The binder covers a patch of a cupin from Acetobacteraceae, made up of the N-terminal strand, neighbouring strands and the loops around them. It is an antibody Fv, with each chain numbered sequentially. All structures and binding effects here are computed, not measured.

Target: MKIAYLYGNLAKHEPFTIRVMMPAHSVIAPHTHNLDEMLTIISGSLDHYTGPKMNPSEGLHMEAGGFVHLPVNMAHALKAGDSGAVLQVSGVGPFVMVYVDPKDDPQHK

Starting design: VH: QVQLVQSGAEVKKPGSSVKVSCKASGYIFSLSVIHWVRQAPGQGLEWMGEIILLLGTVDYNQRFKGRVTITADESTSTAYMELSSLRSEDTAVYYCARQNLQGKQYLDIWGQGTLVTVSS VL: DIVMTQTPLSLSVTPGQPASISCRSSQSLQDKYGFAGFHWYLQKPGQSPQLLIYEVSNRASGVPDRFSGSGSGTDFTLKISRVEAEDVGVYYCMQDDWDSVTFGQGTKLEIK

This is the structural model for those sequences.
């Protein structure tokens, strides 16, 4: 998985934009942010899950051009499709990520 | 000041494991990618893998074939690299380095290095 | 994997003279999404590597303007307009892409 910096300082209270490349079938586990997140699918496809769990039957399929706004502290997760996905995330920092299940946090692996 | 401070040198036997620590200070740890790079004596730099702290994801160089495990502890701002099934050719200096997500400067801060010697 | 090939592998330069190091990638380093990059590092004797040039041509903080980087596609060049004694060490090019990070073999710069 790769992350690209496009704009802003993620540590400060200012606008930012990043991109994330998700390899095919990769997962970003359920998590929240202390900000309003603007998420756009730039290429490929993914299944987007809202709420604290990734129930396989409840994923919303999204393709390039897809968009979702995630309110502050709304839990969500992502699973990349067969071709992977490139997504763009914008908001007003600081950008912080908190996993719903602490075992998904790299500190517990 | 922004810095990465690594654990001290280790001497290991073949077949054992080593775990090197990398403690970050002077910045928001979660706003970085921590890379691990090694350098065998008299040799060049070899990338081992990375942890994207923001996403909680890890990528590995396939040349190590599952012998490397990269983890982190955000409460202590510390990243770890564990190399298992050690061989004599794993004797090297192991570096951690930061990809800063607050700018475009790639691997802008490096740890001091940790010498790992693998010998019988 | 992308192979990064540096030339020359060793340089011996009289102080005050220019130096040039080439780095060639096995594939073009173009990326419309902003994930791929190309950078230069200097490892002085007994030290960790340090960032010298990022994104082909941008000098890192504190790097003198006698260092310049250029290139595109597969061919990249680091130039030192006037070599000084403090410039000794091993110079590495590096690429980062979708799959991997790879370094060149290194170029050792020495003073005559």
């Amino acid at each position: 998985m790769k992350i690209a910096y496009l704009y802003g300082n993620l540590a400060k209270h200012e606008p930012f934009t990043i991109r994330v490349m998700m390899p095919a079938h990769s997962v970003i586990a359920p998590h929240t942010h202390n900000l309003d997140e603007m998420l756009t699918i730039i290429s490929g496809s993914l299944d987007h899950y809202t709420g604290p769990k990734m129930n396989p039957s409840e994923g919303l399929h999204m393709e390039a051009g897809g968009f979702v706004h995630l309110p502050v502290n709304m839990a969500h997760a992502l699973k990349a499709g067969d071709s992977g996905a490139v997504l763009q995330v914008s908001g007003v920092g600081p950008f912080v990520m908190v996993y719903v299940d602490p075992k998904d946090d790299p500190q517990h692996k | 000041q922004v810095q990465l401070v690594q654990s001290g040198a280790e001497v290991k036997k073949p077949g054992s494991s080593v775990k090197v620590s990398c403690k970050a200070s002077g910045y928001i740890f979660s706003l970085s990618v921590i890379h691990w790079v090694r350098q065998a004596p008299g040799q060049g730099l070899e990338w081992m893998g990375e942890i994207i702290l923001l996403l909680g994801t890890v990528d590995y160089n396939q040349r190590f074939k599952g012998r490397v495990t990269i983890t982190a502890d955000e409460s202590t701002s510390t990243a770890y690299m564990e190399l298992s099934s050690l061989r004599s050719e794993d004797t090297a200096v192991y570096y951690c380095a930061r990809q800063n997500l607050q700018g475009k400067q790639y691997l802008d801060i490096w740890g001091q290095g940790t010498l790992v010697t693998v010998s019988s | 994997d992308i192979v990064m090939t540096q030339t020359p592998l060793s340089l011996s330069v009289t102080p005050g003279q220019p130096a040039s190091i080439s780095c060639r990638s096995s594939q073009s380093l173009q990326d419309k999404y902003g994930f791929a990059g190309f950078h230069w590092y200097l490892q002085k004797p007994g030290q960790s590597p340090q960032l010298l040039i990022y994104e082909v041509s941008n000098r890192a903080s504190g790097v003198p303007d006698r260092f310049s980087g250029s290139g595109s596609g597969t061919d990249f060049t680091l130039k030192i307009s006037r070599v000084e004694a403090e410039d000794v060490g091993v110079y590495y090019c590096m690429q980062d892409d979708w799959d991997s990070v790879t370094f060149g073999q290194g170029t050792k710069l020495e003073i005559k």

In the starting model, heavy-chain CDR-H2 lies over target M1, K2 and I3 and reaches F95 and Y99, while CDR-H1 and CDR-H3 meet the target loop from N9 to A11. Light-chain Y33, F35 and W98 cover the strands around target V86.

Round 1 tries heavy-chain V33I+Q102E, and predicted affinity is essentially unchanged. Position 33 in CDR-H1 only grazes target I3 with either side chain. In CDR-H3, glutamate stays against target N9 but loses glutamine's hydrogen bond. The start remains the running best.

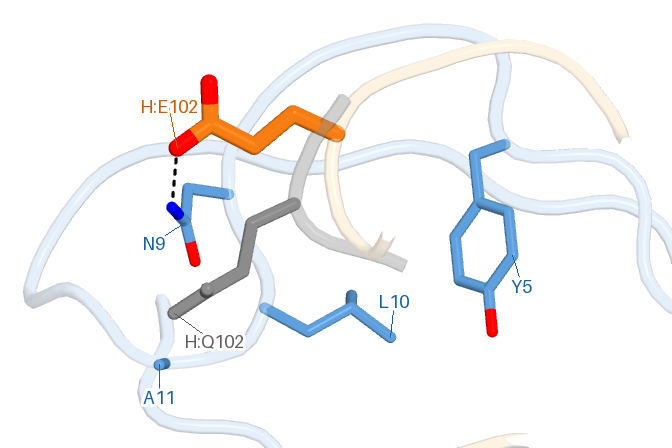
Heavy-chain Q102E, with the old side chain gray, the new one orange, and target Y5, N9, L10 and A11 blue. Here and below, any dashes link polar atoms that lie close in one sampled model; the text follows the consensus of the predictions, so the two can differ.

Round 2, heavy-chain I34F+Q102N, also leaves predicted affinity level. Neither residue at CDR-H1 position 34 keeps a lasting contact with the target. The shorter asparagine gives up target N9 and only brushes Y5 and G8, suggesting that glutamine's hydrogen bond is dispensable.

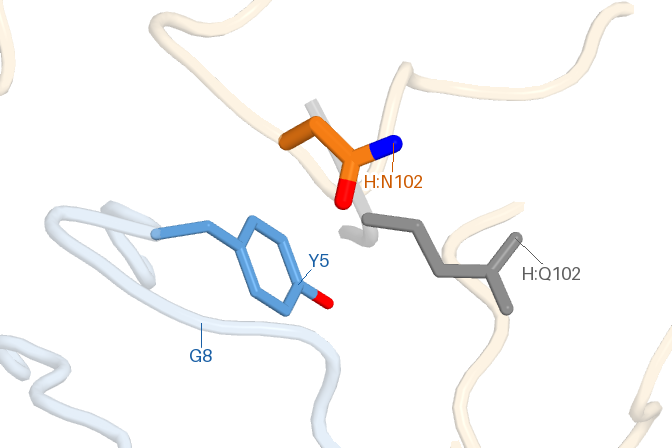
Heavy-chain Q102N near target Y5 and G8, with the old binder overlaid on the new pose.

Round 3 makes heavy-chain Q102Y + light-chain Y33W, with no clear shift in predicted affinity. Heavy-chain Y102 loses the bond to target N9. In CDR-L1, tryptophan keeps tyrosine's backbone hydrogen bond to target R19 and its packing against I42, S43 and V86, so either ring appears to fit.

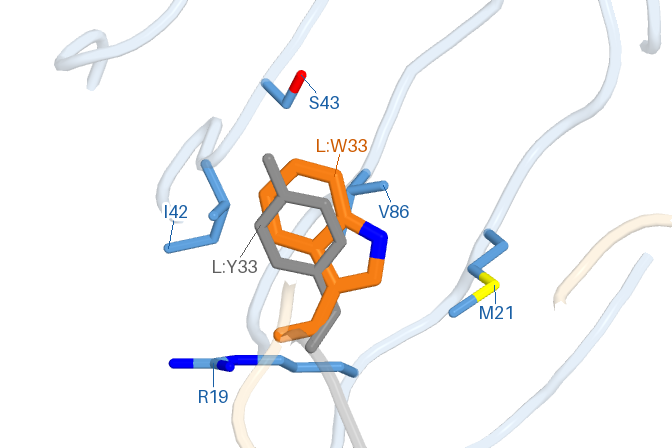
Light-chain Y33W among target R19, M21, I42, S43 and V86.

In round 4, heavy-chain I52L + light-chain D97F, predicted affinity decreases sharply. Beforehand, I52 in CDR-H2 rests on target M1, K2 and I3, and D97 in CDR-L3 makes a backbone hydrogen bond to target K2. The variant cannot be placed reliably, so its contacts are unknown and this round alone cannot separate the edits.

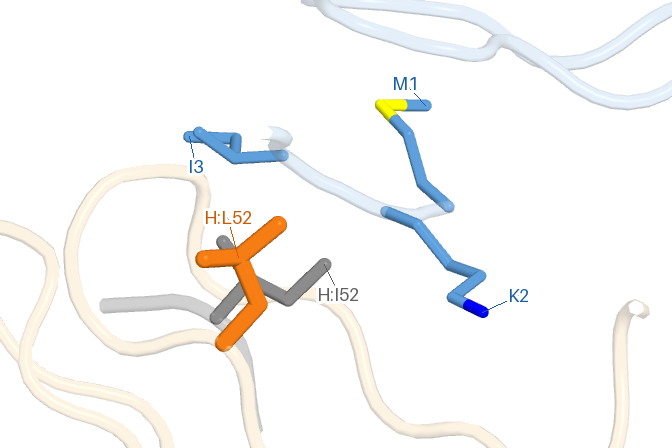
Heavy-chain I52L beside target M1, K2 and I3.

With heavy-chain L54S + light-chain S100K in round 5, predicted affinity decreases. Heavy-chain L54 starts against target I3 and F95, and light-chain S100 just reaches target K2. The new binding geometry is uncertain. Serine may forfeit hydrophobic packing, or the added lysine may repel target K2.

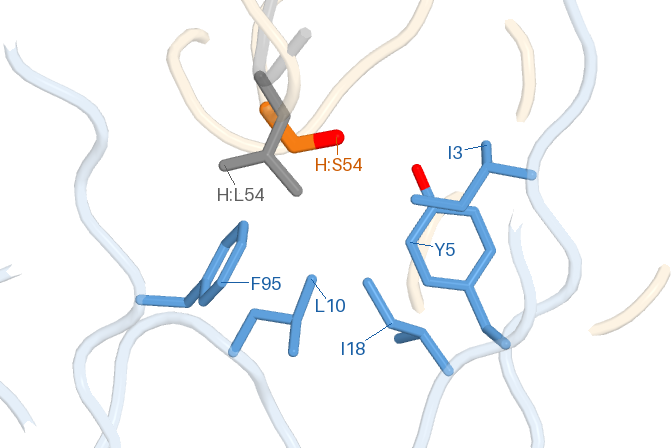
Heavy-chain L54S with target I3, L10 and F95.

Round 6 brings heavy-chain Q102E+G103E, and predicted affinity holds steady. Position 102 loses its hydrogen bond and only skims target Y5 and N9, while position 103 loses a faint contact with Y5. Such loose engagement may explain why two acids are tolerated. The start is still the running best.

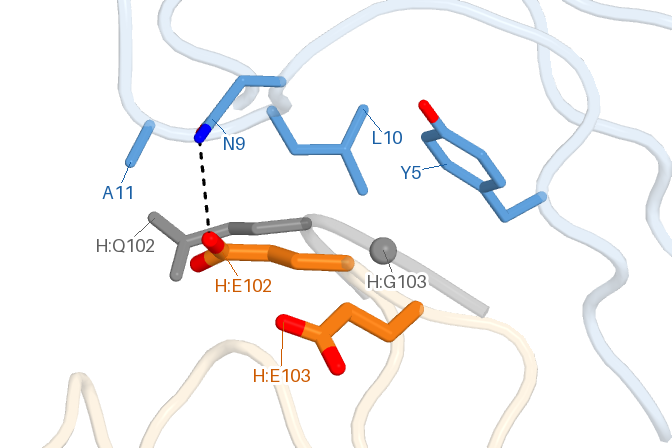
Heavy-chain Q102E+G103E near target Y5, N9, L10 and A11.

Round 7 tests heavy-chain I28T+Q102N, and predicted affinity increases. The smaller, more polar threonine keeps the CDR-H1 contact with target A11, while asparagine again trades target N9 for glancing contacts. CDR-H2 also loses packing on target P106 and a backbone bond to Y99, so the contacts do not explain the gain. Neither edit is isolated, and both enter the running best.

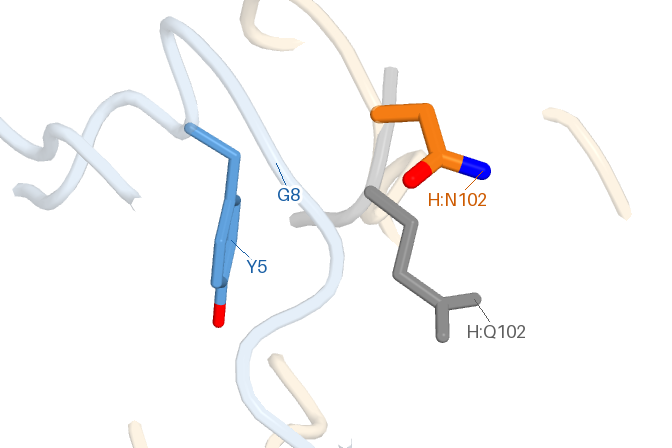
Heavy-chain Q102N beside target Y5 and G8, with the earlier binder superimposed on the new pose.

Round 8 is heavy-chain T57S alone, and predicted affinity hardly moves. Serine keeps this CDR-H2 position against target M1 and adds a hydrogen bond to its backbone, but heavy-chain L54 comes off target I3. The two effects may cancel, and the edit is dropped.

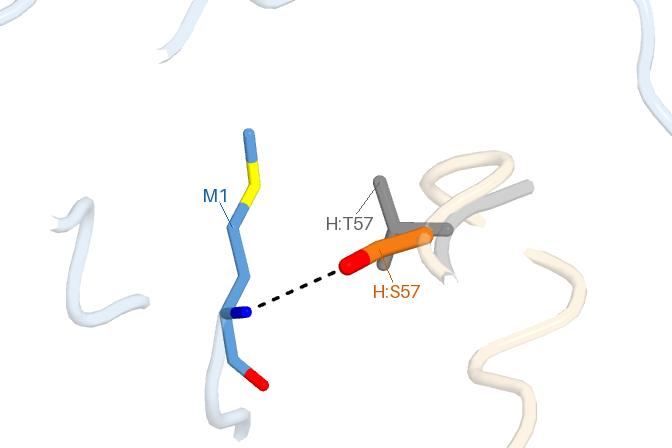
Heavy-chain T57S next to target M1.

Round 9 combines heavy-chain L54D + light-chain F35I, giving a large decrease in predicted affinity. F35 in CDR-L1 spans target K2, I3, A4, R19, V20, M21 and V86, whereas isoleucine retains only A4. The aspartate loses target I3 and sets a charge against F95. Losing the broad ring and placing an acid on a nonpolar surface are both plausible causes.

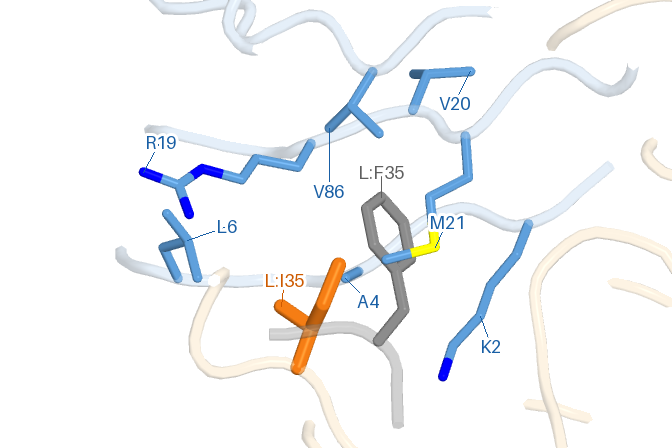
Light-chain F35I among target K2, A4, R19, V20, M21 and V86.

After heavy-chain L54M + light-chain K32Q in round 10, predicted affinity is about the same. Like aspartate, methionine keeps target F95 and loses I3, but it remains hydrophobic, which may be why it is tolerated. Light-chain position 32 only brushes target R19 either way. Neither edit is kept.

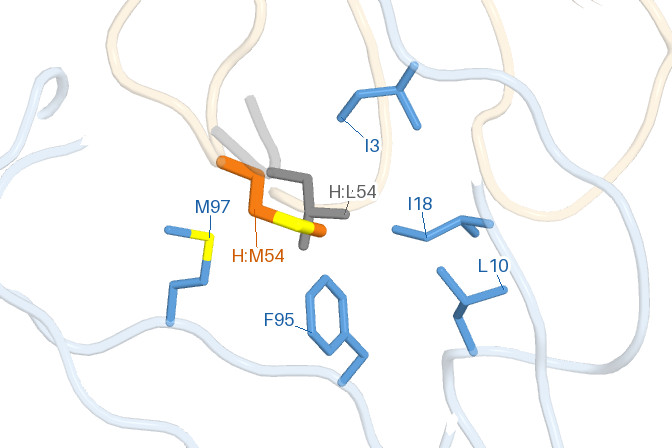
Heavy-chain L54M with target I3, F95 and M97.

Round 11 introduces heavy-chain T28Y+S32R, both in CDR-H1, and predicted affinity decreases steeply. Tyrosine still lies against target A11, arginine loses serine's light touch on target Y5, and heavy-chain L54 slips off target I3. These modest shifts do not account for so large a loss, though added bulk or charge may disturb the loop.

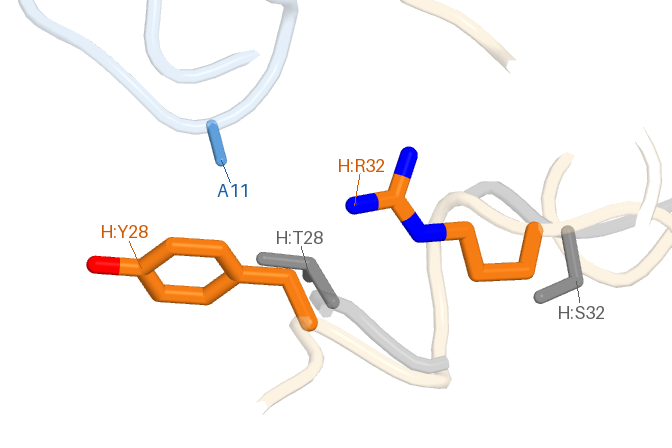
Heavy-chain T28Y+S32R near target A11.

In round 12, the single edit heavy-chain N102E decreases predicted affinity. Glutamate gains a hydrogen bond to target N9, where asparagine merely skims Y5 and G8, so contacts alone would suggest the opposite. The level results for glutamate in rounds 1 and 6 are comparisons with glutamine, which hints that the shorter asparagine suits this position better than either. N102 stays.

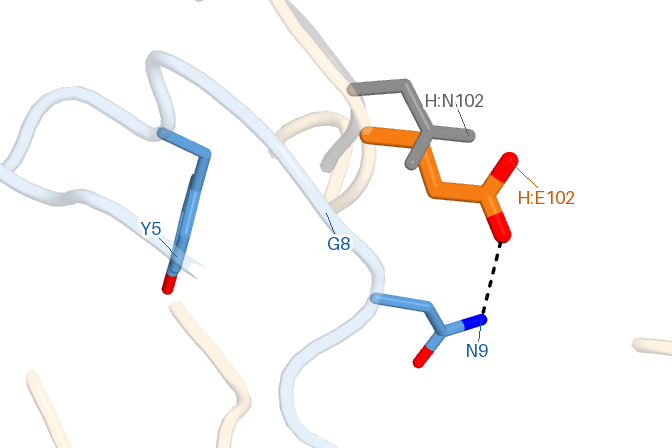
Heavy-chain N102E beside target Y5, G8 and N9.

Round 13 takes heavy-chain I52L on its own, and predicted affinity increases. Leucine covers the same target M1, K2 and I3. Heavy-chain L54 gains contact with target M97, although hydrogen bonds from heavy-chain L55 and D59 are lost. Leucine's different branching may let the loop settle better, and it joins the running best. This points to light-chain D97F as the likelier problem in round 4, though the backgrounds differ.

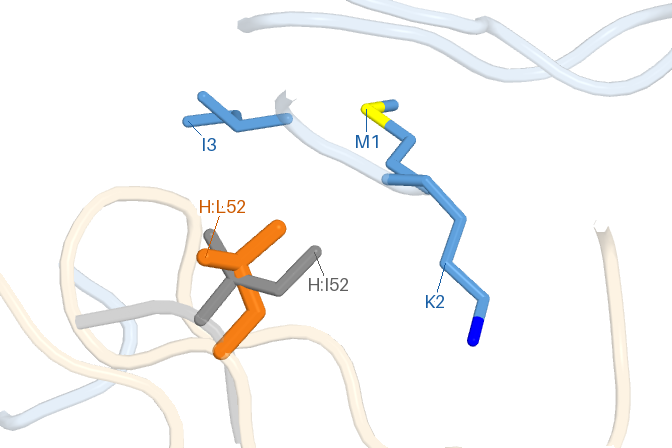
Heavy-chain I52L against target M1, K2 and I3.

Round 14 applies heavy-chain V58T+G103S and gives an increase in predicted affinity. Threonine newly grazes target Q107, and serine, like glycine, only just meets target Y5. Nearby, heavy-chain I51 and G56 engage target Q107 and heavy-chain L55 regains its backbone bond to target Y99, while CDR-H2 sheds some packing on target K2, I3 and M97. A reseated loop may underlie the gain, but neither edit can be credited alone. Both are kept.

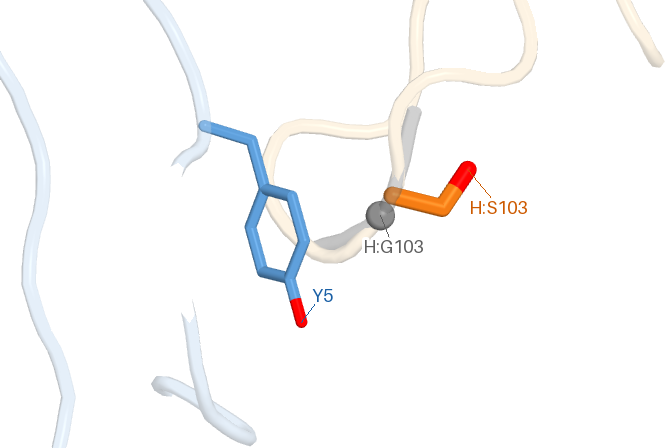
Heavy-chain G103S next to target Y5.

The best design overall carries heavy-chain I28T+I52L+V58T+Q102N+G103S with an unchanged light chain. Its predicted affinity is far above that of the start, and its interface is modelled with confidence.

Final design: VH: QVQLVQSGAEVKKPGSSVKVSCKASGYTFSLSVIHWVRQAPGQGLEWMGEILLLLGTTDYNQRFKGRVTITADESTSTAYMELSSLRSEDTAVYYCARQNLNSKQYLDIWGQGTLVTVSS VL: DIVMTQTPLSLSVTPGQPASISCRSSQSLQDKYGFAGFHWYLQKPGQSPQLLIYEVSNRASGVPDRFSGSGSGTDFTLKISRVEAEDVGVYYCMQDDWDSVTFGQGTKLEIK

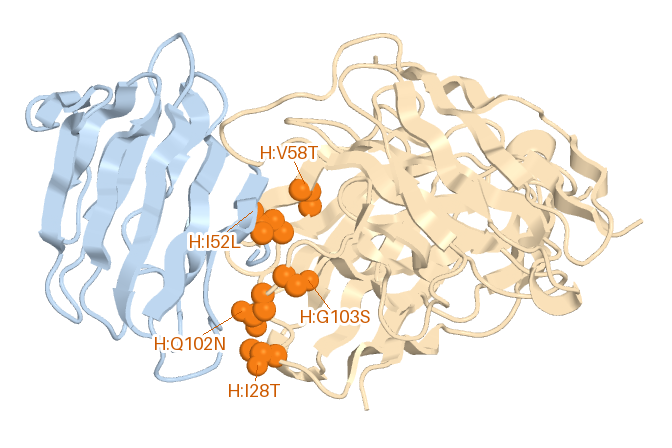
The final complex, with the target pale blue, the binder pale orange, and side chains that differ from the start as orange spheres.

Against this target, the predictions favor aromatic side chains over the strands and aliphatic ones around the N-terminus. Light-chain F35 makes the broadest contact, flanked by W98 on target M21 and V86 and by tyrosine or tryptophan at light-chain 33. Leucines at heavy-chain 31, 52, 54, 55 and 101 together cover target M1, I3, L10, A11, F95 and M97, with methionine tolerated at 54.

Polar contacts surround this core. In the final model, heavy-chain E50 forms a salt bridge with target K2, the CDR-H2 backbone bonds to target Y99 and Q107, and heavy-chain N102 now bonds to target N9 and the L10 backbone. Small polar residues at heavy-chain 28, 58, 102 and 103 are favored in the pairs tested.

The predictions disfavor replacing heavy-chain N102 with glutamate, despite the hydrogen bond it makes. On the less certain evidence of paired edits, they also argue against removing the light-chain F35 ring, putting serine or aspartate at heavy-chain 54, crowding heavy-chain 28 and 32, and placing light-chain F97 or K100 near target K2.